# Substitutions in a minibinder against a bacterial NadR/Ttd14 AAA domain-containing protein

The target is a bacterial NadR/Ttd14 AAA domain-containing protein.

Target sequence: MRIAMSGTHRVGKSTLIEDLGEELPEYRSVDEPYHLLEEEGYASASPPCLEDFLEQLRRSLELLEEEDTRNVLFDRCPLDFLGYLLTHEDSDAFDVEEWLTRIRSALKTLDLVVFVPIEERDRIRLPAHEDSQQRREVDEKLAWLLLDDPYELGVEVLSVHGSGDVRIAQVLKRLGRG

Starting binder sequence: GEREKRLLDLLNKLFTEARNEIERRLRESGGPSNDEIDEAYDRHRRFRDRIRALIRAGKITAEEIRQEHEDFLRQ

Predicted structure:
């Protein structure tokens, strides 16, 4: 299958991807667009500006538009960057309608999006400065995009919950591996 | 047309309200199982898909959509 892992920052997505890679040895993982762009010499602002997220969106689309390869775990997908763009302080300059046709076409190549929402237990464990308003707003926007599906993108979604072991088990069960 | 778009917009707003209520009930249930969580989101998805189909077929009004939303929440 072609699977994307989606979620706001600091939700344990990277750990889940690593653990799934151990359980799914036939799968390869594709690093998130931020890291890929950084390796290519792209210098993002800190924090990223609207254009930085647009570059990440473009890269995410290109990754999905590659020749059809199976058994892939993508770290983020175009929906992640919609979440960041739509919640950005400069979001008035972002025209989602210009992108929807391309996004919908790219998302059709995915078999599953695994959504990793914020857990209340994890909120309590994080230092206050790491549980920013942006983090929560992106989480809510991703839930809206993935679970409510207002743009009718039609992606198959699994929302995972609980501890790391429980989340792994949910994904493996959906894949028929459990 | 315009009527269909307005009904889809109404549906999208009510879906977000329905999901927020589902998530509130799951939190209040005191540690729901993965199966309970999965069934709650499956119910929400099936409700969305059914009402969208009725809107596309021209077989539902705004008042009926609101009633379906209330009925969904009472389950």
């Amino acid at each position: 299958m072609r699977i994307a892992m989606s979620g706001t920052h600091r939700v344990g997505k990277s750990t889940l991807i690593e653990d799934l890679g151990e359980e799914l040895p036939e799968y390869r993982s594709v690093d998130e667009p931020y890291h890929l762009l950084e390796e290519e010499g792209y210098a993002s602002a800190s924090p990223p500006c609207l254009e930085d997220f647009l570059e990440q969106l473009r890269r995410s689309l290109e990754l999905l538009e590659e020749e059809d390869t199976r058994n892939v775990l993508f770290d983020r997908c175009p929906l992640d960057f919609l979440g960041y763009l739509l919640t950005h302080e400069d979001s008035d300059a972002f025209d989602v309608e210009e992108w929807l046709t391309r996004i919908r076409s790219a998302l059709k190549t995915l078999d599953l999006v695994v959504f990793v929402p914020i857990e209340e237990r994890d909120r309590i464990r994080l230092p206050a400065h790491e549980d920013s308003q942006q983090r929560r707003e992106v989480d809510e926007k991703l839930a809206w995009l993935l679970l409510d599906d207002p743009y009718e993108l039609g992606v198959e979604v699994l929302s995972v919950h609980g501890s790391g072991d429980v989340r792994i088990a949910q994904v493996l069960k959906r894949l028929g591996r459990g | 047309g315009e009527r269909e778009k307005r009904l889809l917009d109404l549906l999208n707003k009510l879906f977000t309200e329905a999901r927020n209520e589902i998530e509130r009930r799951l939190r209040e249930s005191g540690g729901p199982s993965n199966d309970e969580i999965d069934e709650a989101y499956d119910r929400h998805r099936r409700f969305r898909d059914r009402i969208r189909a009725l809107i596309r077929a021209g077989k539902i009004t705004a008042e009926e959509i609101r009633q379906e939303h209330e009925d969904f929440l009472r389950q």

All structures and binding outcomes here are computed, with no measurements behind them.

## R19M

The starting design serves as the first reference. Its R19, on helix 1, lies against target A143, L147 and D148 and forms a salt bridge with D148. Changing it to methionine is predicted to diminish binding sharply, and the candidate cannot be placed reliably on the target. Methionine is long but uncharged, so the missing salt bridge is a likely cause.

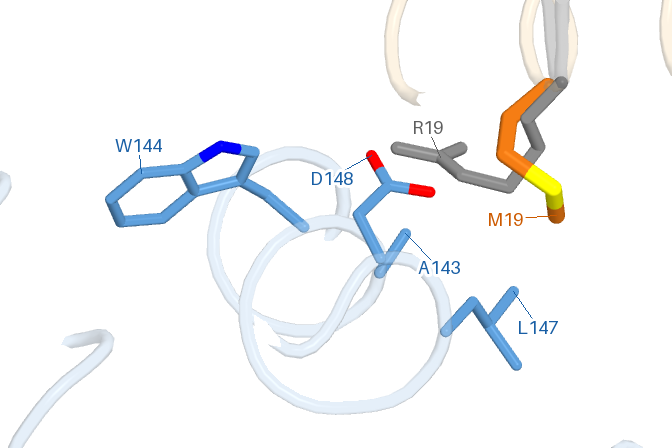
R19M laid onto the reference pose, with the old side chain gray, the new one orange, and target A143, W144, L147 and D148 blue. These views use one predicted model apiece and draw its polar contacts as dashes; some don't hold up in repeat predictions, and the text doesn't count them.

## N20K

Next on helix 1, binder N20 has no lasting contact with the target. Lysine here is computed to be favorable. K20 forms a salt bridge with target E140, probably because its longer, positive side chain reaches a carboxylate that asparagine cannot. This candidate becomes the reference.

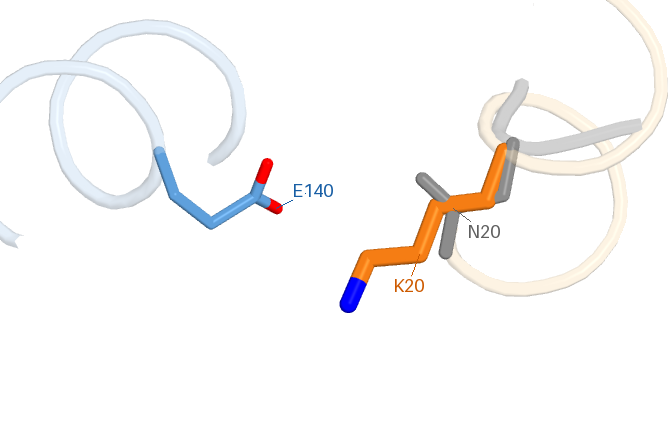
N20K beside target E140.

## R52K

On helix 2, binder R52 hydrogen-bonds to the backbone of target D149 and rests against E152 in the same loop. A swap to lysine is computed to be strongly unfavorable, leaving no trustworthy bound arrangement. The charge is unchanged, which suggests that the loop needs the reach or the multiple hydrogen-bond donors of arginine's guanidinium group.

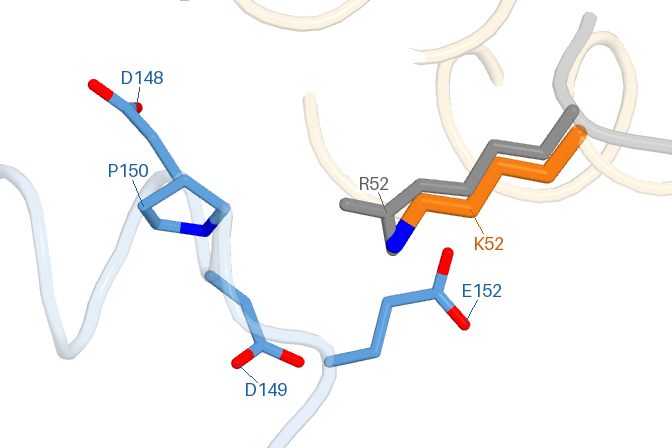
R52K with target D148, D149, P150 and E152.

## K20E

This candidate puts glutamate in place of binder K20, the partner of target E140. The substitution is predicted to diminish binding, so K20 stays. E20 finds no stable partner, and a salt bridge between binder R19 and E140 also disappears. Repulsion between neighboring carboxylates is a plausible reason.

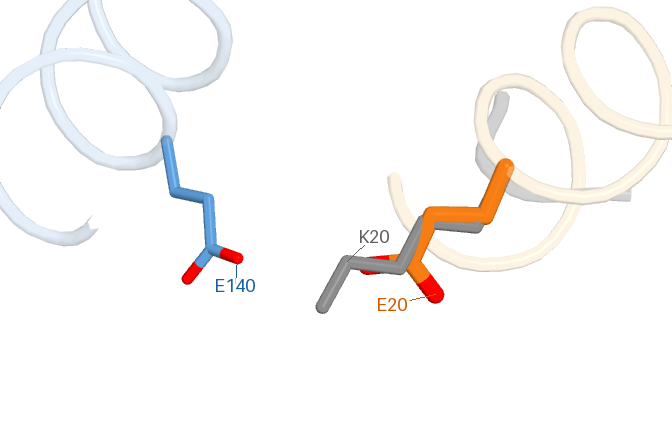
K20E beside target E140.

## R52E

Glutamate replaces binder R52, which touches the target's D149 backbone and E152. Predicted binding diminishes greatly, and the binder's position becomes uncertain. Glutamate cannot donate the backbone hydrogen bond, and this acidic loop probably repels it.

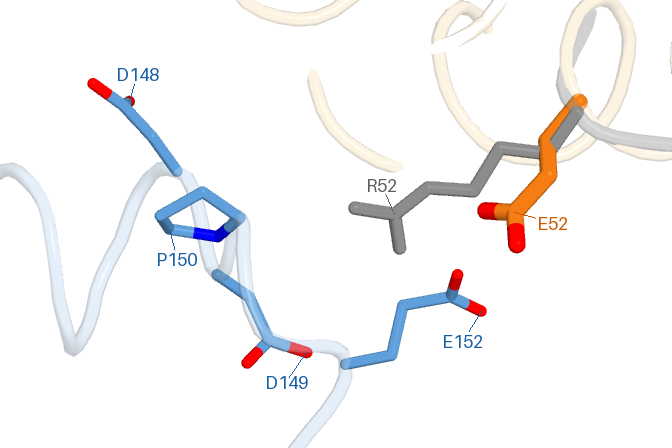
R52E overlaid on the reference pose, with target D148, D149, P150 and E152.

## D38Q

Binder D38, on helix 2, makes no consistent target contact. Glutamine in its place is predicted to boost binding. Q38 hydrogen-bonds to the backbone of target S159, in a strand, while binder R52 gains a salt bridge with target E152. Glutamine is longer than aspartate and can donate hydrogen bonds, which likely suits exposed backbone. The reference now carries N20K/D38Q.

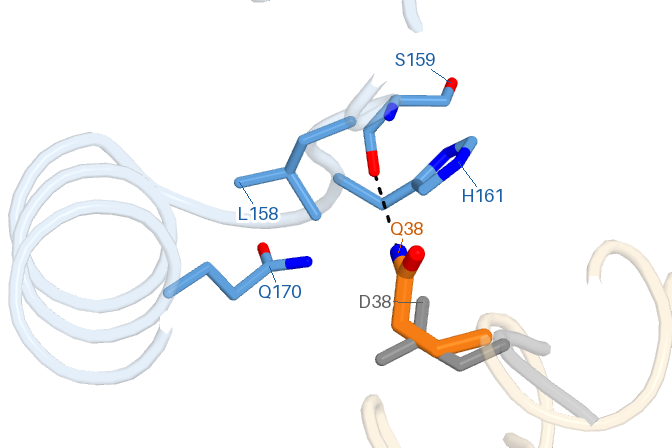
D38Q with target L158, S159, H161 and Q170.

## R19N

Asparagine takes the place of binder R19, which lies across target A143 and L147 and pairs with D148. The change is computed to be highly unfavorable, and no dependable complex emerges. A short, neutral amide probably supplies neither the nonpolar surface nor the charge pairing of arginine.

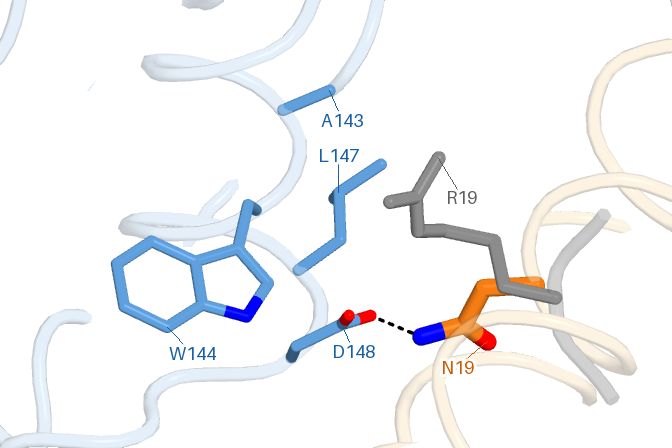
R19N with target A143, W144, L147 and D148.

## R19K

The same binder arginine, in contact with target A143, L147 and D148, now becomes lysine. This is predicted to diminish binding severely, with no convincing placement on the target. Positive charge alone seems insufficient: lysine's shorter side chain may be unable to cover the nonpolar patch and meet D148 at once.

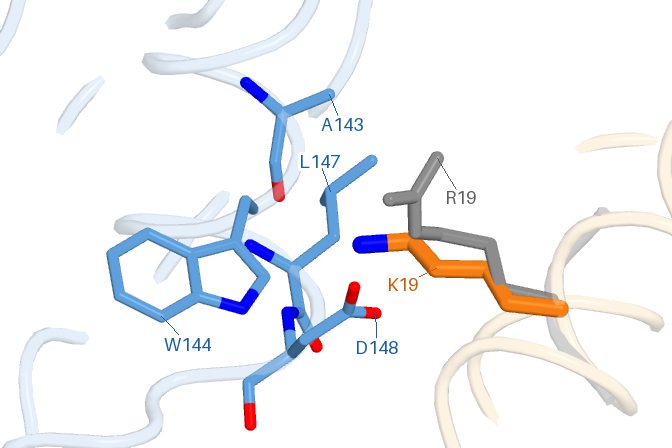
R19K superimposed on the reference pose, with target A143, W144, L147 and D148.

## F15L

Binder F15, on helix 1, sits against target D148. Substituting leucine is predicted to boost binding substantially, and the reference becomes F15L/N20K/D38Q.

L15 still touches D148, and the differences lie elsewhere. Binder N34 gains a hydrogen bond to target Q170, and binder Y41 settles against target H161. Meanwhile, binder D35 loses a salt bridge with target K173, and binder E23 comes near the like-charged target E140. These mixed changes do not clearly explain so large a gain, though a smaller side chain may let the helices seat better.

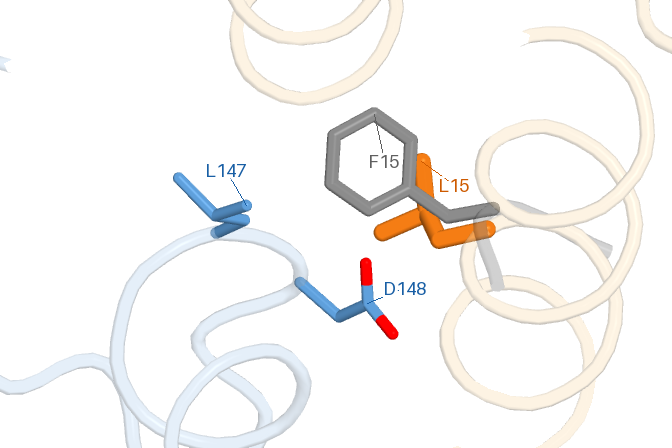
F15L with target L147 and D148.

## H44L

Binder H44 leans on target D148 from helix 2. Leucine at this position is computed to be very unfavorable. L44 only grazes D148, binder L15 loses its contact with that residue, and binder R52 loses its salt bridge to target E152. A nonpolar, branched side chain may be a poor neighbor for the carboxylate at this spot, disturbing the contacts around it.

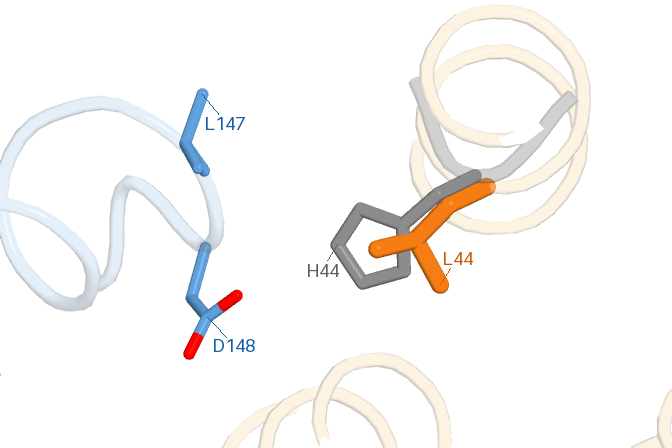
H44L with target L147 and D148.

## R52H

In the current reference, binder R52 hydrogen-bonds to the backbones of target D148 and D149 and forms salt bridges with D149 and E152. With histidine there, predicted binding diminishes steeply. H52 hardly reaches D149 or E152, and binder N34 no longer rests on target Q170. Histidine is shorter and mostly neutral, so it probably cannot span this loop.

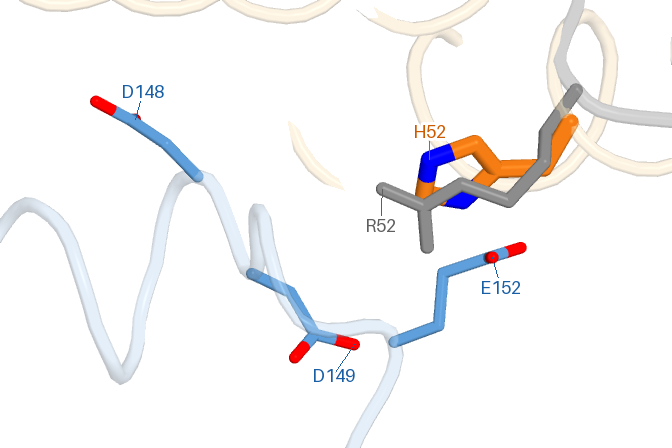
R52H with target D148, D149 and E152.

## Q38Y

Tyrosine replaces binder Q38, which bonds to the backbone of target S159. The candidate is computed to be unfavorable, and Q38 is retained. Y38 lacks that bond and merely brushes target L158, while binder N34 loses its hold on target Q170. The bulky, rigid ring likely cannot put a polar group where glutamine does.

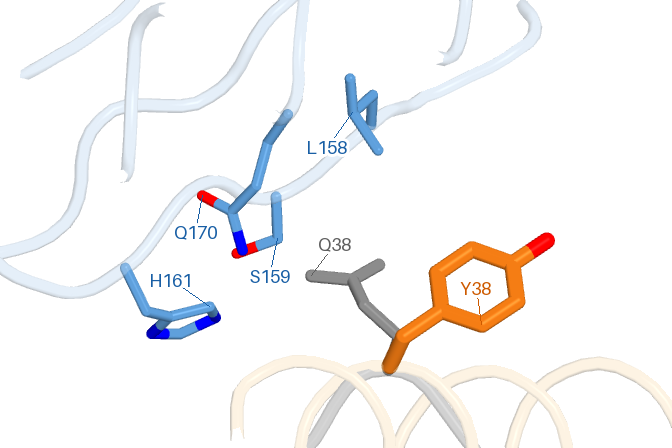
Q38Y with target L158, S159, H161 and Q170.

## H44R

Binder H44, resting on target D148, is exchanged for arginine. The substitution is predicted to diminish binding heavily. Yet R44 looks well connected, with a salt bridge to D148 and a hydrogen bond to the backbone of target L147. Elsewhere, binder L15 leaves D148, and binder N34 loses its hydrogen bond to target Q170. Arginine may crowd the site, so attractive local contacts need not improve the whole interface.

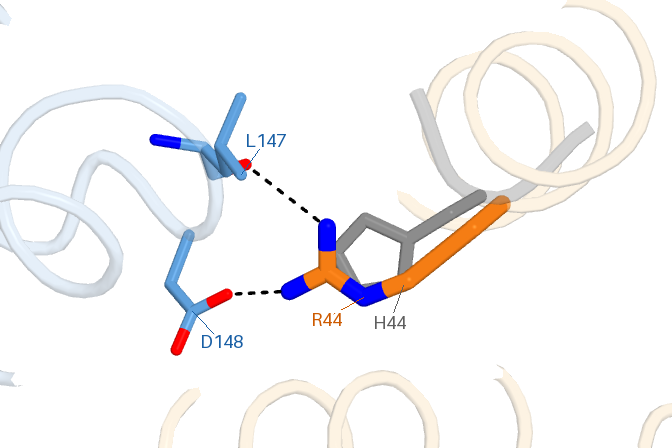
H44R with target L147 and D148.

## Y41F

Binder Y41, on helix 2, lies against target L147 and H161. Removing its hydroxyl to give phenylalanine is computed to be roughly neutral, and the reference keeps Y41. F41 holds the L147 contact but not the one with H161, suggesting that the ring's contact with L147 matters more than the hydroxyl.

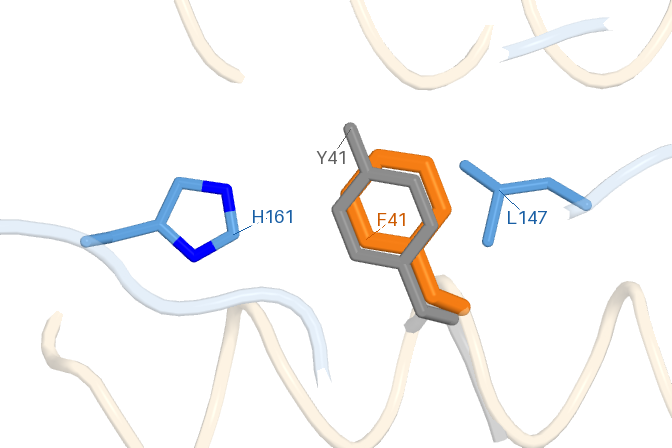
Y41F with target L147 and H161.

## L15I

Binder L15, which touches target D148, becomes its isomer isoleucine. Predicted binding is essentially unchanged, so L15 stays. I15 makes the same contact. Since both fare better than phenylalanine, modest aliphatic size seems to count for more than branching.

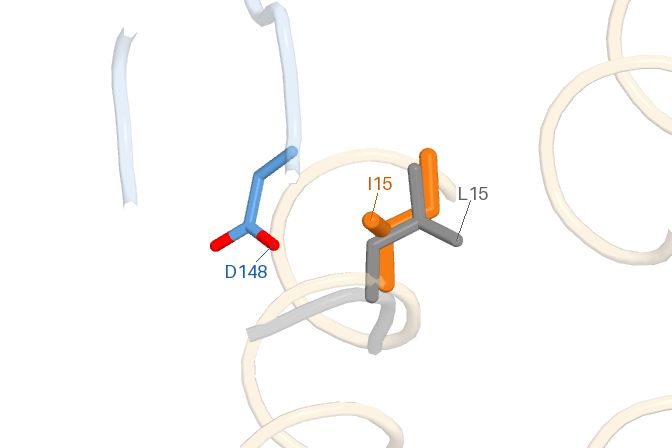
L15I beside target D148.

## R19E

Binder R19 now forms salt bridges with target E140 and D148 while covering A143 and L147. Reversing its charge with glutamate is computed to be strongly unfavorable, and the model yields no credible binding mode. A carboxylate between these acidic residues would be expected to turn attraction into repulsion.

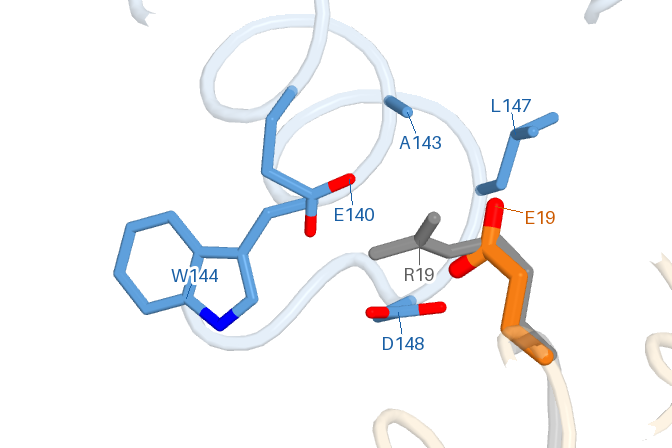
R19E laid onto the reference pose, with target E140, A143, W144, L147 and D148.

## R52Q

Glutamine stands in for binder R52, which engages the target's backbone at D148 and D149 and its charges at D149 and E152. This is predicted to diminish binding by a wide margin. Q52 makes only glancing contact with D149 and E152, and binder N34 loses its hydrogen bond to target Q170. Glutamine can donate hydrogen bonds, but apparently lacks the necessary reach and charge.

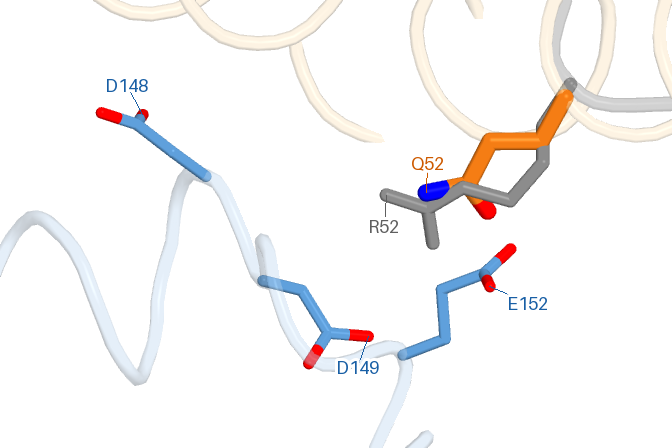
R52Q with target D148, D149 and E152.

## R19L

Leucine replaces binder R19, which covers target A143 and L147 and pairs with E140 and D148. The result is computed to be highly unfavorable. L19 keeps the nonpolar contacts but forms no salt bridges. Binder T16 also loses its hydrogen bond to D148, and binder K20 its salt bridge to E140. New contacts from binder Y41 to target S159, and from binder H44 and R48 to D148, do not compensate. Nonpolar packing appears to be only part of arginine's job.

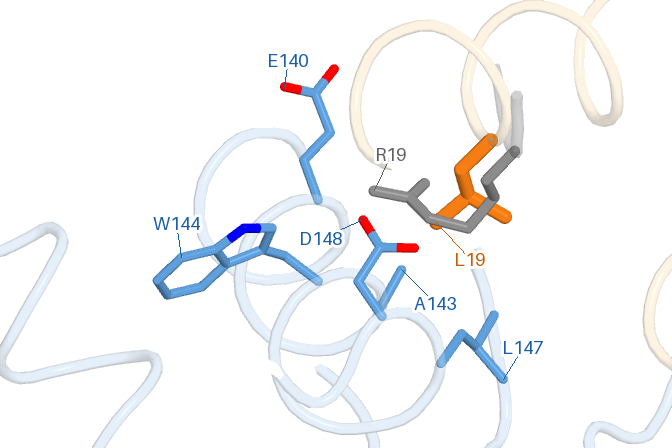
R19L with target E140, A143, W144, L147 and D148.

## The F15L/N20K/D38Q design

The best candidate in the series carries F15L/N20K/D38Q. It is predicted to bind far better than the starting design, and its interface is modelled with confidence.

Final binder sequence: GEREKRLLDLLNKLLTEARKEIERRLRESGGPSNDEIQEAYDRHRRFRDRIRALIRAGKITAEEIRQEHEDFLRQ

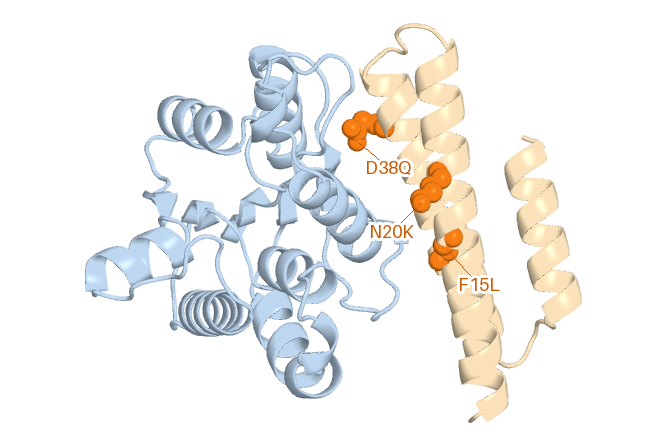
The whole final complex, with the target pale blue, the binder pale orange, and the F15L/N20K/D38Q side chains as orange spheres.

## What this target wants from a binder

The predictions favor a binder that meets the target's acidic E140, D148, D149 and E152 with well-placed positive groups. Arginines at binder positions 19 and 52 appear to carry the interface: R19 combines salt bridges with packing over target A143 and L147, and R52 grips both backbone and carboxylates. Every replacement tried at either position, even lysine, is computed to be strongly unfavorable.

Around these anchors, the predictions favor lysine at binder position 20 for target E140, glutamine at 38 for the target's S159 backbone, and leucine or isoleucine at 15. Histidine is preferred at 44, and either tyrosine or phenylalanine serves at 41 against target L147. Binder N12, T16, N34, I37, R48 and R56 also contact the target, but their preferences are untested.

The predictions argue against acidic residues at binder positions 19, 20, 38 and 52, against phenylalanine at 15 or tyrosine at 38, and against leucine or arginine at 44. Even on this acidic surface, added positive charge seems to help only where it fits without displacing neighboring contacts.